# Shaping a minibinder for a bacterial dehydrogenase

Target sequence: METGFCGPGLMGAPMIRHLLHAGHSVHLWNRTRAKAEALRAEGAHVVDTPRELAARCDAVLLCVADAAAVEQIVFGPAGLLDGGSRRGAPLARCLCRPRHAHG

Starting minibinder: PSAAERAFVRLIDEIRANANGPEERLDRFGRRLHDVMRAMLGPAADGITVRVYRFRKSDGRPLLLVVIEFHPEEDSQ

Predicted starting complex, target first:
Amino acid sequence: METGFCGPGLMGAPMIRHLLHAGHSVHLWNRTRAKAEALRAEGAHVVDTPRELAARCDAVLLCVADAAAVEQIVFGPAGLLDGGSRRGAPLARCLCRPRHAHG
Amino acid sequence: PSAAERAFVRLIDEIRANANGPEERLDRFGRRLHDVMRAMLGPAADGITVRVYRFRKSDGRPLLLVVIEFHPEEDSQ
Repeated sequence: METGFCGPGLMGAPMIRHLLHAGHSVHLWNRTRAKAEALRAEGAHVVDTPRELAARCDAVLLCVADAAAVEQIVFGPAGLLDGGSRRGAPLARCLCRPRHAHG
Repeated sequence: PSAAERAFVRLIDEIRANANGPEERLDRFGRRLHDVMRAMLGPAADGITVRVYRFRKSDGRPLLLVVIEFHPEEDSQ
């Protein structure tokens, strides 16, 4: 199972370690690369862009403290969906109006 | 590993089925993931919000995007 992860901060790192210990292939990206690199020694694969996560993974988890960062990571240059289905407003509206929000 | 930690791994293993299943299944997956994350992270994570999205990659394969917001405090900080 290929799992992508953005934002391996304090809360994200324990989740990543659990996936690694369960035998998952985990690919990481973080704006501050050093945070992602810290997990490379534990078996994670560090990628250069969020686009690489989408290319390699069936699922991507974003752990963020700032909701505005989500739009940049997903739709920004080299983002998760950069060059994908970005025609029209529906994709942008889907992120602004989540279909399955739970809190 | 705790029961919650095992449940988290099991939910991630279910992602492929949820990426292709009906919307009701995806909604249930999101609720279960939110419950498991709160149990796993404890009371310090009471402000967690989970959003789940389904997209298609350029090769036609599904992508499940899970957005987990920590510290969604409104204006106290």

The target is a 3-hydroxyisobutyrate dehydrogenase-like beta-hydroxyacid dehydrogenase from Burkholderiaceae, possibly a single domain. The 77-residue binder meets it with two helices and two strands. Its first helix lies against the target's Met15, His18 and Leu19, and its second strand pairs with the target's backbone from Asp58 to Val64.

All structures and outcomes here are computed, not measured. Each round makes replacements in the binder's parent sequence, the best design so far.

## Round 1

Are isoleucine in place of Phe8, proline in place of Val50, asparagine in place of Arg61 and glutamine in place of Glu69 an upgrade?

No, a predicted downgrade, so the parent stays. The pose shifts, and Ile8 no longer reaches the target's Leu19. Pro50, lacking an amide hydrogen, loses the backbone bond to the target's His102, while Asn61 gives up a salt bridge with its Asp58.

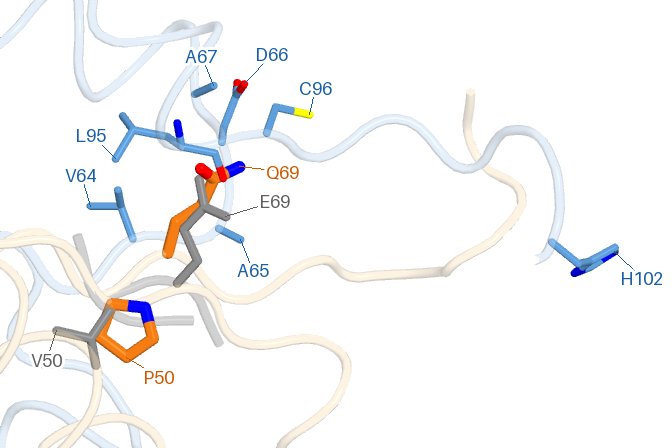
Glutamine at 69 and proline at 50 with the target's Ala67 and His102; close-ups show old side chains gray, new ones orange and target residues blue. In every panel, a dashed line is a polar contact in that particular model; only those that persist from model to model count as bonds in the text.

## Round 2

Would threonine in place of Arg51 and lysine in place of Pro62 be worth keeping?

Not especially; predicted binding hardly changes, and the parent stays. The pose shifts, with position 51 trading the target's Pro98 and Ala101 for its Arg93. Either residue at 62 only grazes the target's Asp58.

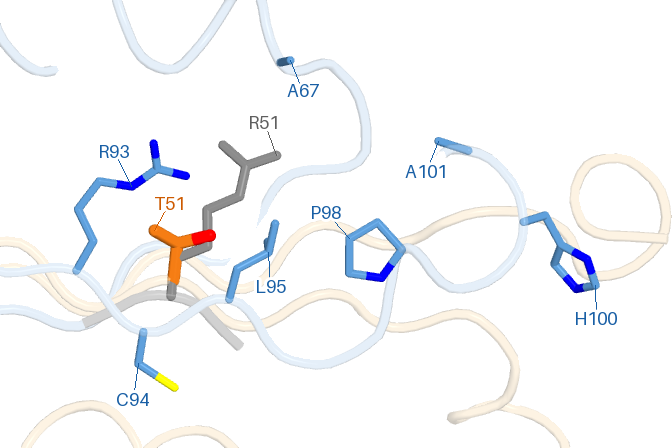
Threonine at 51 with the target's Arg93, Pro98 and Ala101.

## Round 3

Do phenylalanine in place of Gly30 and serine in place of Phe70 improve complementarity?

No, modelled binding worsens, and both are dropped. In a shifted pose, Phe30 reaches the target's Leu91 and Ala92. However, little Ser70 loses the ring's packing against the target's Met11 and Cys63, plus a backbone bond to its Val64.

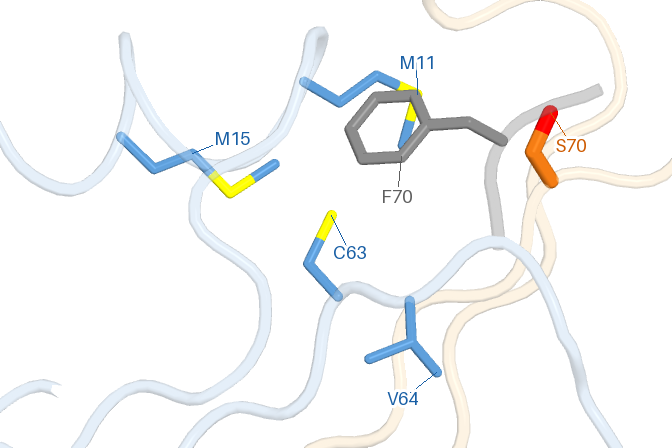
Serine at 70 with the target's Met11, Cys63 and Val64.

## Round 4

Could tyrosine in place of Leu41, glutamate in place of Tyr53, isoleucine in place of Val66 and threonine in place of Val67 cost the binder some grip?

No, the predicted grip tightens, and all four enter the parent sequence. The pose shifts, and Glu53 exchanges aromatic packing around the target's Leu95 for a salt bridge with its Arg93. Tyr41 adds a hydrogen bond to the target's Met11 backbone and reaches its Met15. Ile66 preserves the strand pairing, while Thr67 makes only faint contact. No replacement can claim the gain alone.

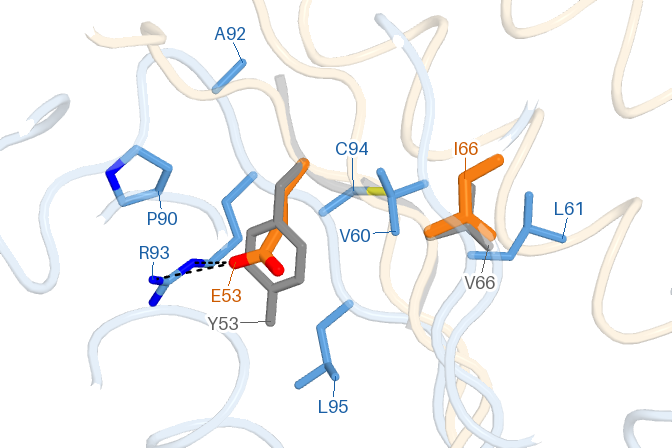
Glutamate at 53 and isoleucine at 66 with the target's Arg93 and Leu61.

## Round 5

Do glutamine in place of Arg54 and tyrosine in place of Phe55 raise binding?

They don't; computed binding is flat, so neither is kept. Position 54 still bonds to the target's Leu91 and Ala92 through its backbone, which needs no charge. Either ring at 55 rests against the target's Phe75, Leu81 and Pro90.

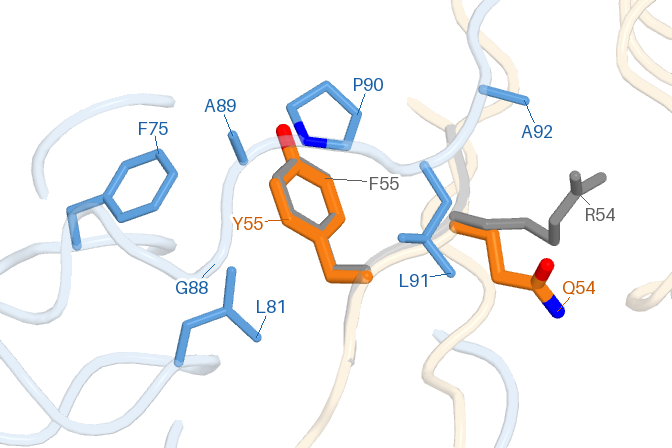
Tyrosine at 55 and glutamine at 54 with the target's Phe75, Leu81 and Leu91.

## Round 6

Are serine in place of Asp27, lysine in place of Leu63, phenylalanine in place of Leu65 and leucine in place of Phe70 an upgrade?

No, the prediction is a downgrade, and the parent stands. Leu70 keeps its backbone bond but leaves the target's Met11, Met15 and Cys63. Lys63 swaps packing for hydrogen bonds, Phe65 moves from the target's Leu62 toward its Leu80 and Leu81, and Ser27 only brushes its Cys94. Lost nonpolar packing plausibly contributes.

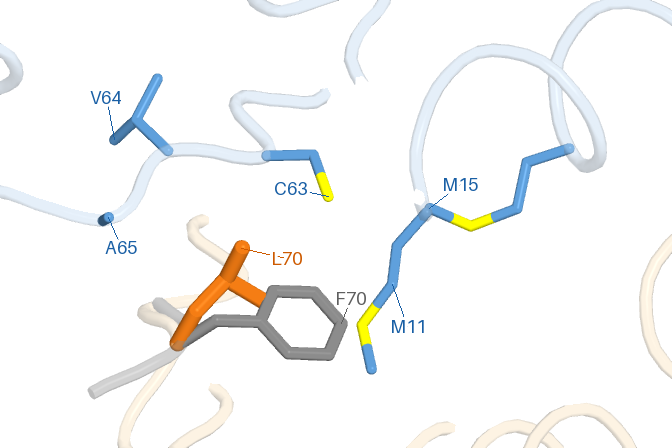
Leucine at 70 with the target's Met11, Met15 and Cys63.

## Round 7

Would glutamate in place of Asp27, tyrosine in place of Phe55, valine in place of Leu65 and valine in place of Thr67 be worth adopting?

Not especially; expected binding is similar, and the parent remains. Glu27 loses touch with the target's Cys94, while Val67 gains contact with its Val70. Tyr55 and Val65 still meet nonpolar target residues, which may explain the tolerance.

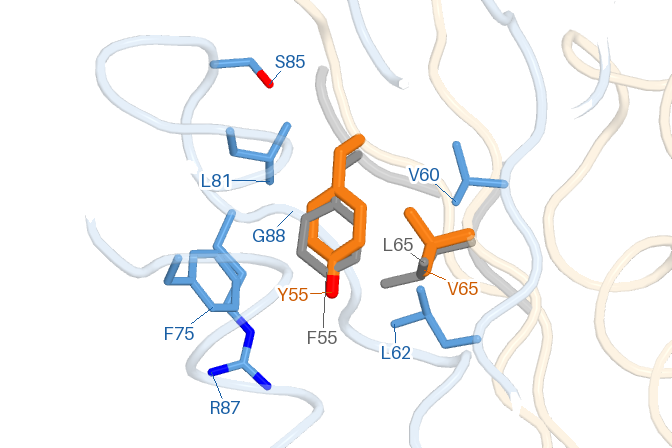
Tyrosine at 55 and valine at 65 with the target's Leu62, Phe75 and Leu81.

## Round 8

Do leucine in place of Arg16 and isoleucine in place of Leu64 improve complementarity?

No, predicted binding is essentially unchanged, and neither is retained. Leu16 forfeits hydrogen bonds to the target's Glu2 and Thr3 but still lies against its Met1 and Ala59, suggesting those bonds add little. Ile64 maintains the strand pairing.

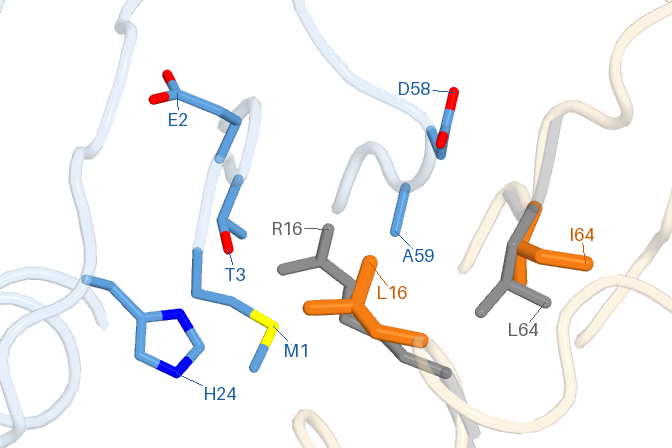
Leucine at 16 and isoleucine at 64 with the target's Met1, Thr3 and Ala59.

## Round 9

Could glutamine in place of Arg54, tyrosine in place of Phe55, alanine in place of Pro62 and valine in place of Leu65 loosen the grip?

No, the modelled grip stays about the same, and the parent is kept. Gln54 holds the backbone bonds, Tyr55 additionally touches the target's Ala89, and Ala62 remains peripheral. Val65 simply trades the target's Val60 for its Leu80.

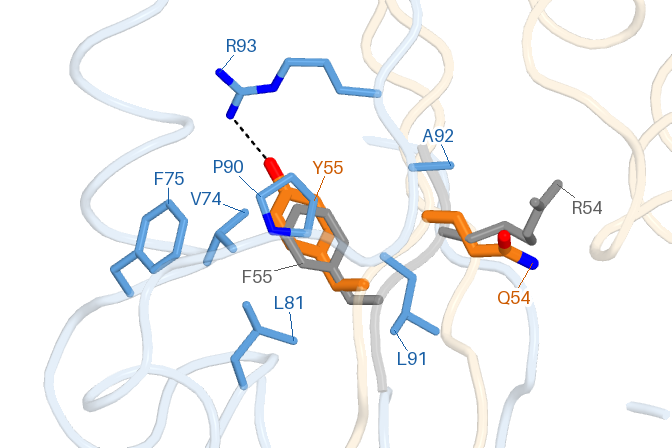
Tyrosine at 55 and glutamine at 54 with the target's Phe75, Pro90 and Leu91.

## Round 10

Do glutamine in place of Val50, aspartate in place of Arg51, glutamine in place of Leu63 and phenylalanine in place of Leu65 raise binding?

They don't; they lower predicted binding and are discarded. Positions 50 and 51 disengage, and the binder's first strand loses backbone bonds to the target's Cys94 and Cys96. Gln63 finds new hydrogen bonds and Phe65 reaches the target's Leu80 and Leu81, apparently without compensating.

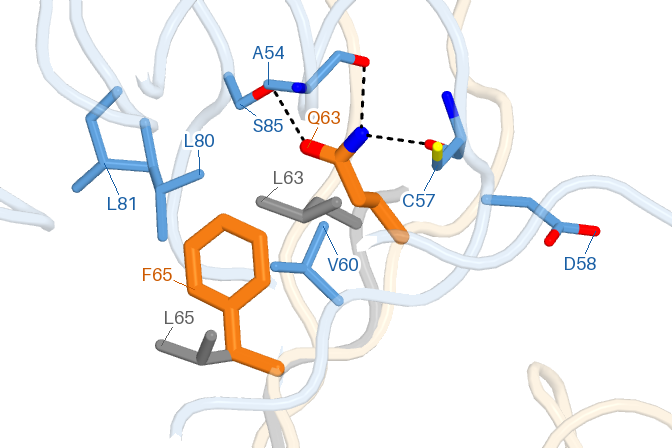
Glutamine at 63 and phenylalanine at 65 with the target's Ala54, Cys57 and Leu80.

## Round 11

Are asparagine in place of Val9, serine in place of Met40, leucine in place of Glu69 and alanine in place of Phe70 an upgrade?

No, a computed downgrade, leaving the parent intact. Asn9 loses the target's His18, Ser40 makes no lasting contact, and Leu69 cannot hydrogen-bond to the target's Ala67 backbone as glutamate does. Ala70 falls short of the target's Met15 and Cys63, again suggesting that this spot favors a large ring.

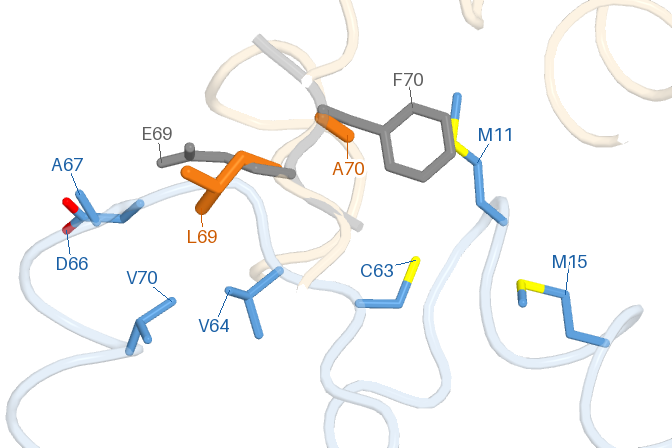
Alanine at 70 and leucine at 69 with the target's Met15, Cys63 and Ala67.

## Round 12

Would leucine in place of Tyr41 and tyrosine in place of Glu53 be worth keeping?

No, predicted binding declines, so the parent keeps Tyr41 and Glu53. Restoring these starting residues removes the hydrogen bond to the target's Met11 and the salt bridge with its Arg93. Although Tyr53 regains the target's Cys94 and Leu95, the binder's second helix loses contact with that strand. At least one of the two parent residues appears to matter.

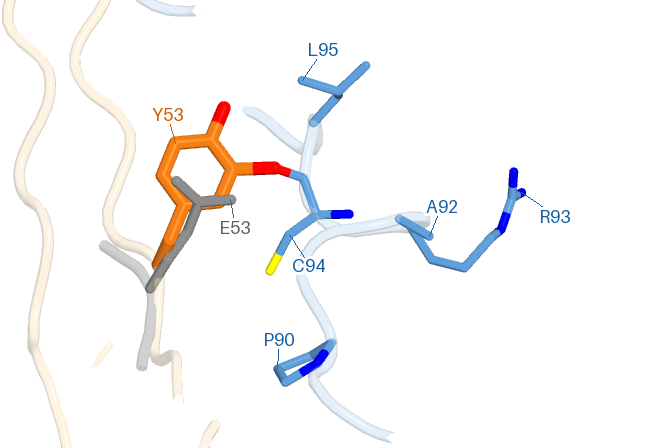
Tyrosine at 53 with the target's Arg93, Cys94 and Leu95.

## Round 13

Do proline in place of Val9 and alanine in place of Gly30 improve complementarity?

Yes, modelled binding improves, and both join the parent sequence. Pro9 keeps valine's contacts with the target's His18 and Ala22 and adds its Leu19, although the binder's Glu5 loses a hydrogen bond. Proline usually strains a helix, but its compact ring may fit this surface well. Ala30 hardly meets the target and might instead steady the second helix. Their contributions cannot be separated.

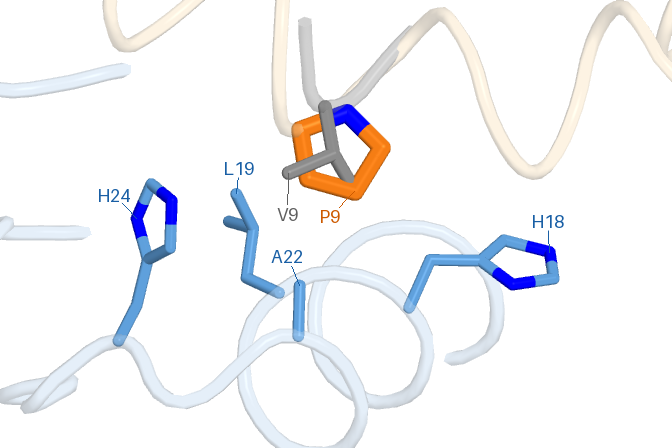
Proline at 9 with the target's His18, Leu19 and Ala22.

## Round 14

Could serine in place of Phe8 and methionine in place of Ile66 cost the binder some grip?

Yes, the predicted grip loosens sharply, and both are rejected. Phe8 nestles among the target's Met15, Leu19 and Leu61, whereas Ser8 touches only its His18, and the neighboring Pro9 loses contacts too. Met66 preserves the strand pairing, so the vacated hydrophobic patch is the likelier cause.

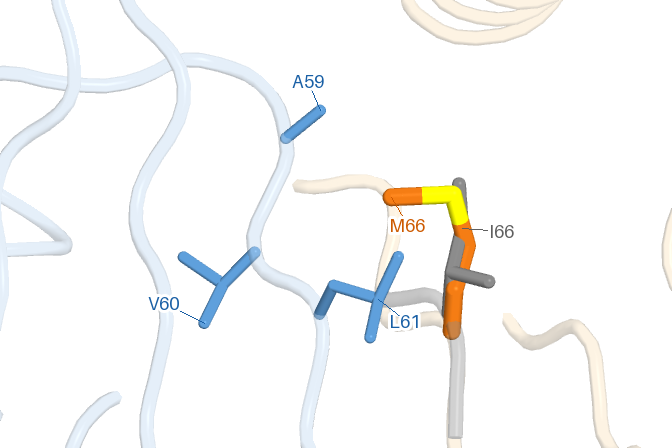
Methionine at 66 with the target's Ala59, Val60 and Leu61.

## Round 15

Do tyrosine in place of His34, leucine in place of Tyr41, glutamine in place of Arg54 and valine in place of Leu65 raise binding?

They don't; expected binding is level, and the parent stays. Tyr34 extends to the target's Arg97 and Pro98, while Gln54 and Val65 behave much as before. Leu41 again lacks tyrosine's hydrogen bond. That hints that Glu53 matters more in round 12, though Tyr34 could be masking a loss.

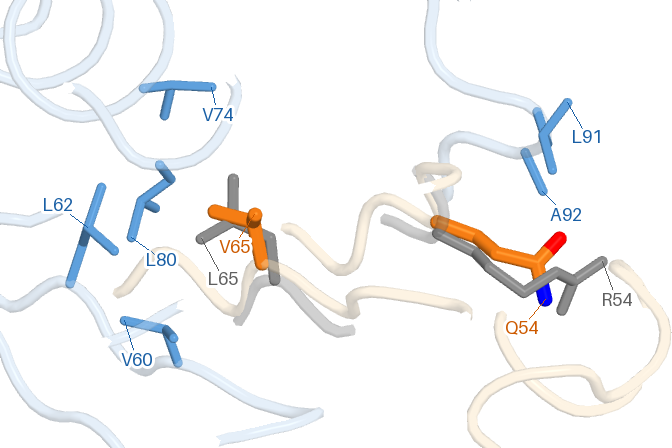
Glutamine at 54 and valine at 65 with the target's Leu62, Leu80 and Leu91.

## Round 16

Are glutamate in place of Arg16 and isoleucine in place of Val50 an upgrade?

No, more of a predicted sidegrade, and neither is adopted. Despite its reversed charge, Glu16 still touches the target's Met1 and Ala59 and hydrogen-bonds to its Thr3. Ile50, branched like valine, retains the backbone bond to the target's Cys96.

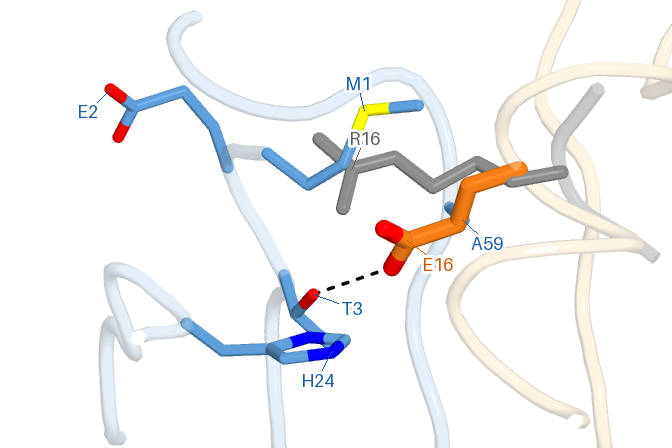
Glutamate at 16 with the target's Met1, Thr3 and Ala59.

## What this target wants

The best design comes from round 13, carries Pro9, Ala30, Tyr41, Glu53, Ile66 and Thr67, and is predicted to bind better than the start.

Final sequence: PSAAERAFPRLIDEIRANANGPEERLDRFARRLHDVMRAMYGPAADGITVRVERFRKSDGRPLLLITIEFHPEEDSQ

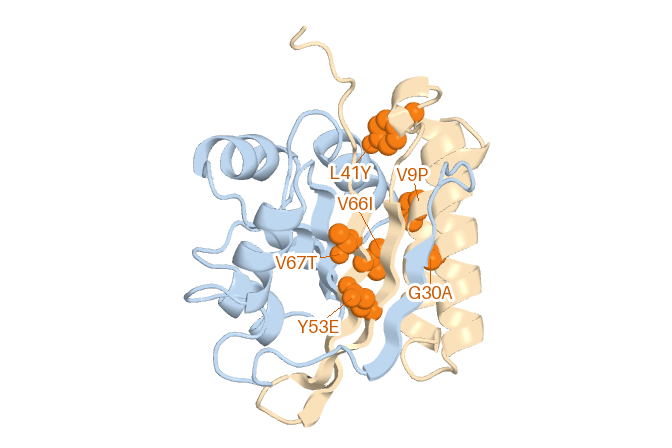
The final complex, with the target pale blue, the binder pale orange and side chains that differ from the start as orange spheres.

The predictions favor phenylalanine at binder positions 8 and 70, covering the target's hydrophobic surface around Met11, Met15, Leu19, Leu61 and Cys63. They also favor unbroken backbone pairing, with binder residues 64 to 70 along the target's Asp58 to Val64, and 50 to 54 along its Leu91 to Cys96.

Glutamate at 53 facing the target's Arg93, tyrosine at 41, and proline at 9 with alanine at 30 belong to the favored combinations, though none is tested alone. Binder positions 16, 54 and 62 appear tolerant, and 55 accepts phenylalanine or tyrosine.

The predictions argue against smaller residues at 8 or 70, proline or glutamine at 50, and a polar residue at 63 combined with phenylalanine at 65, although each of these appears only alongside other replacements.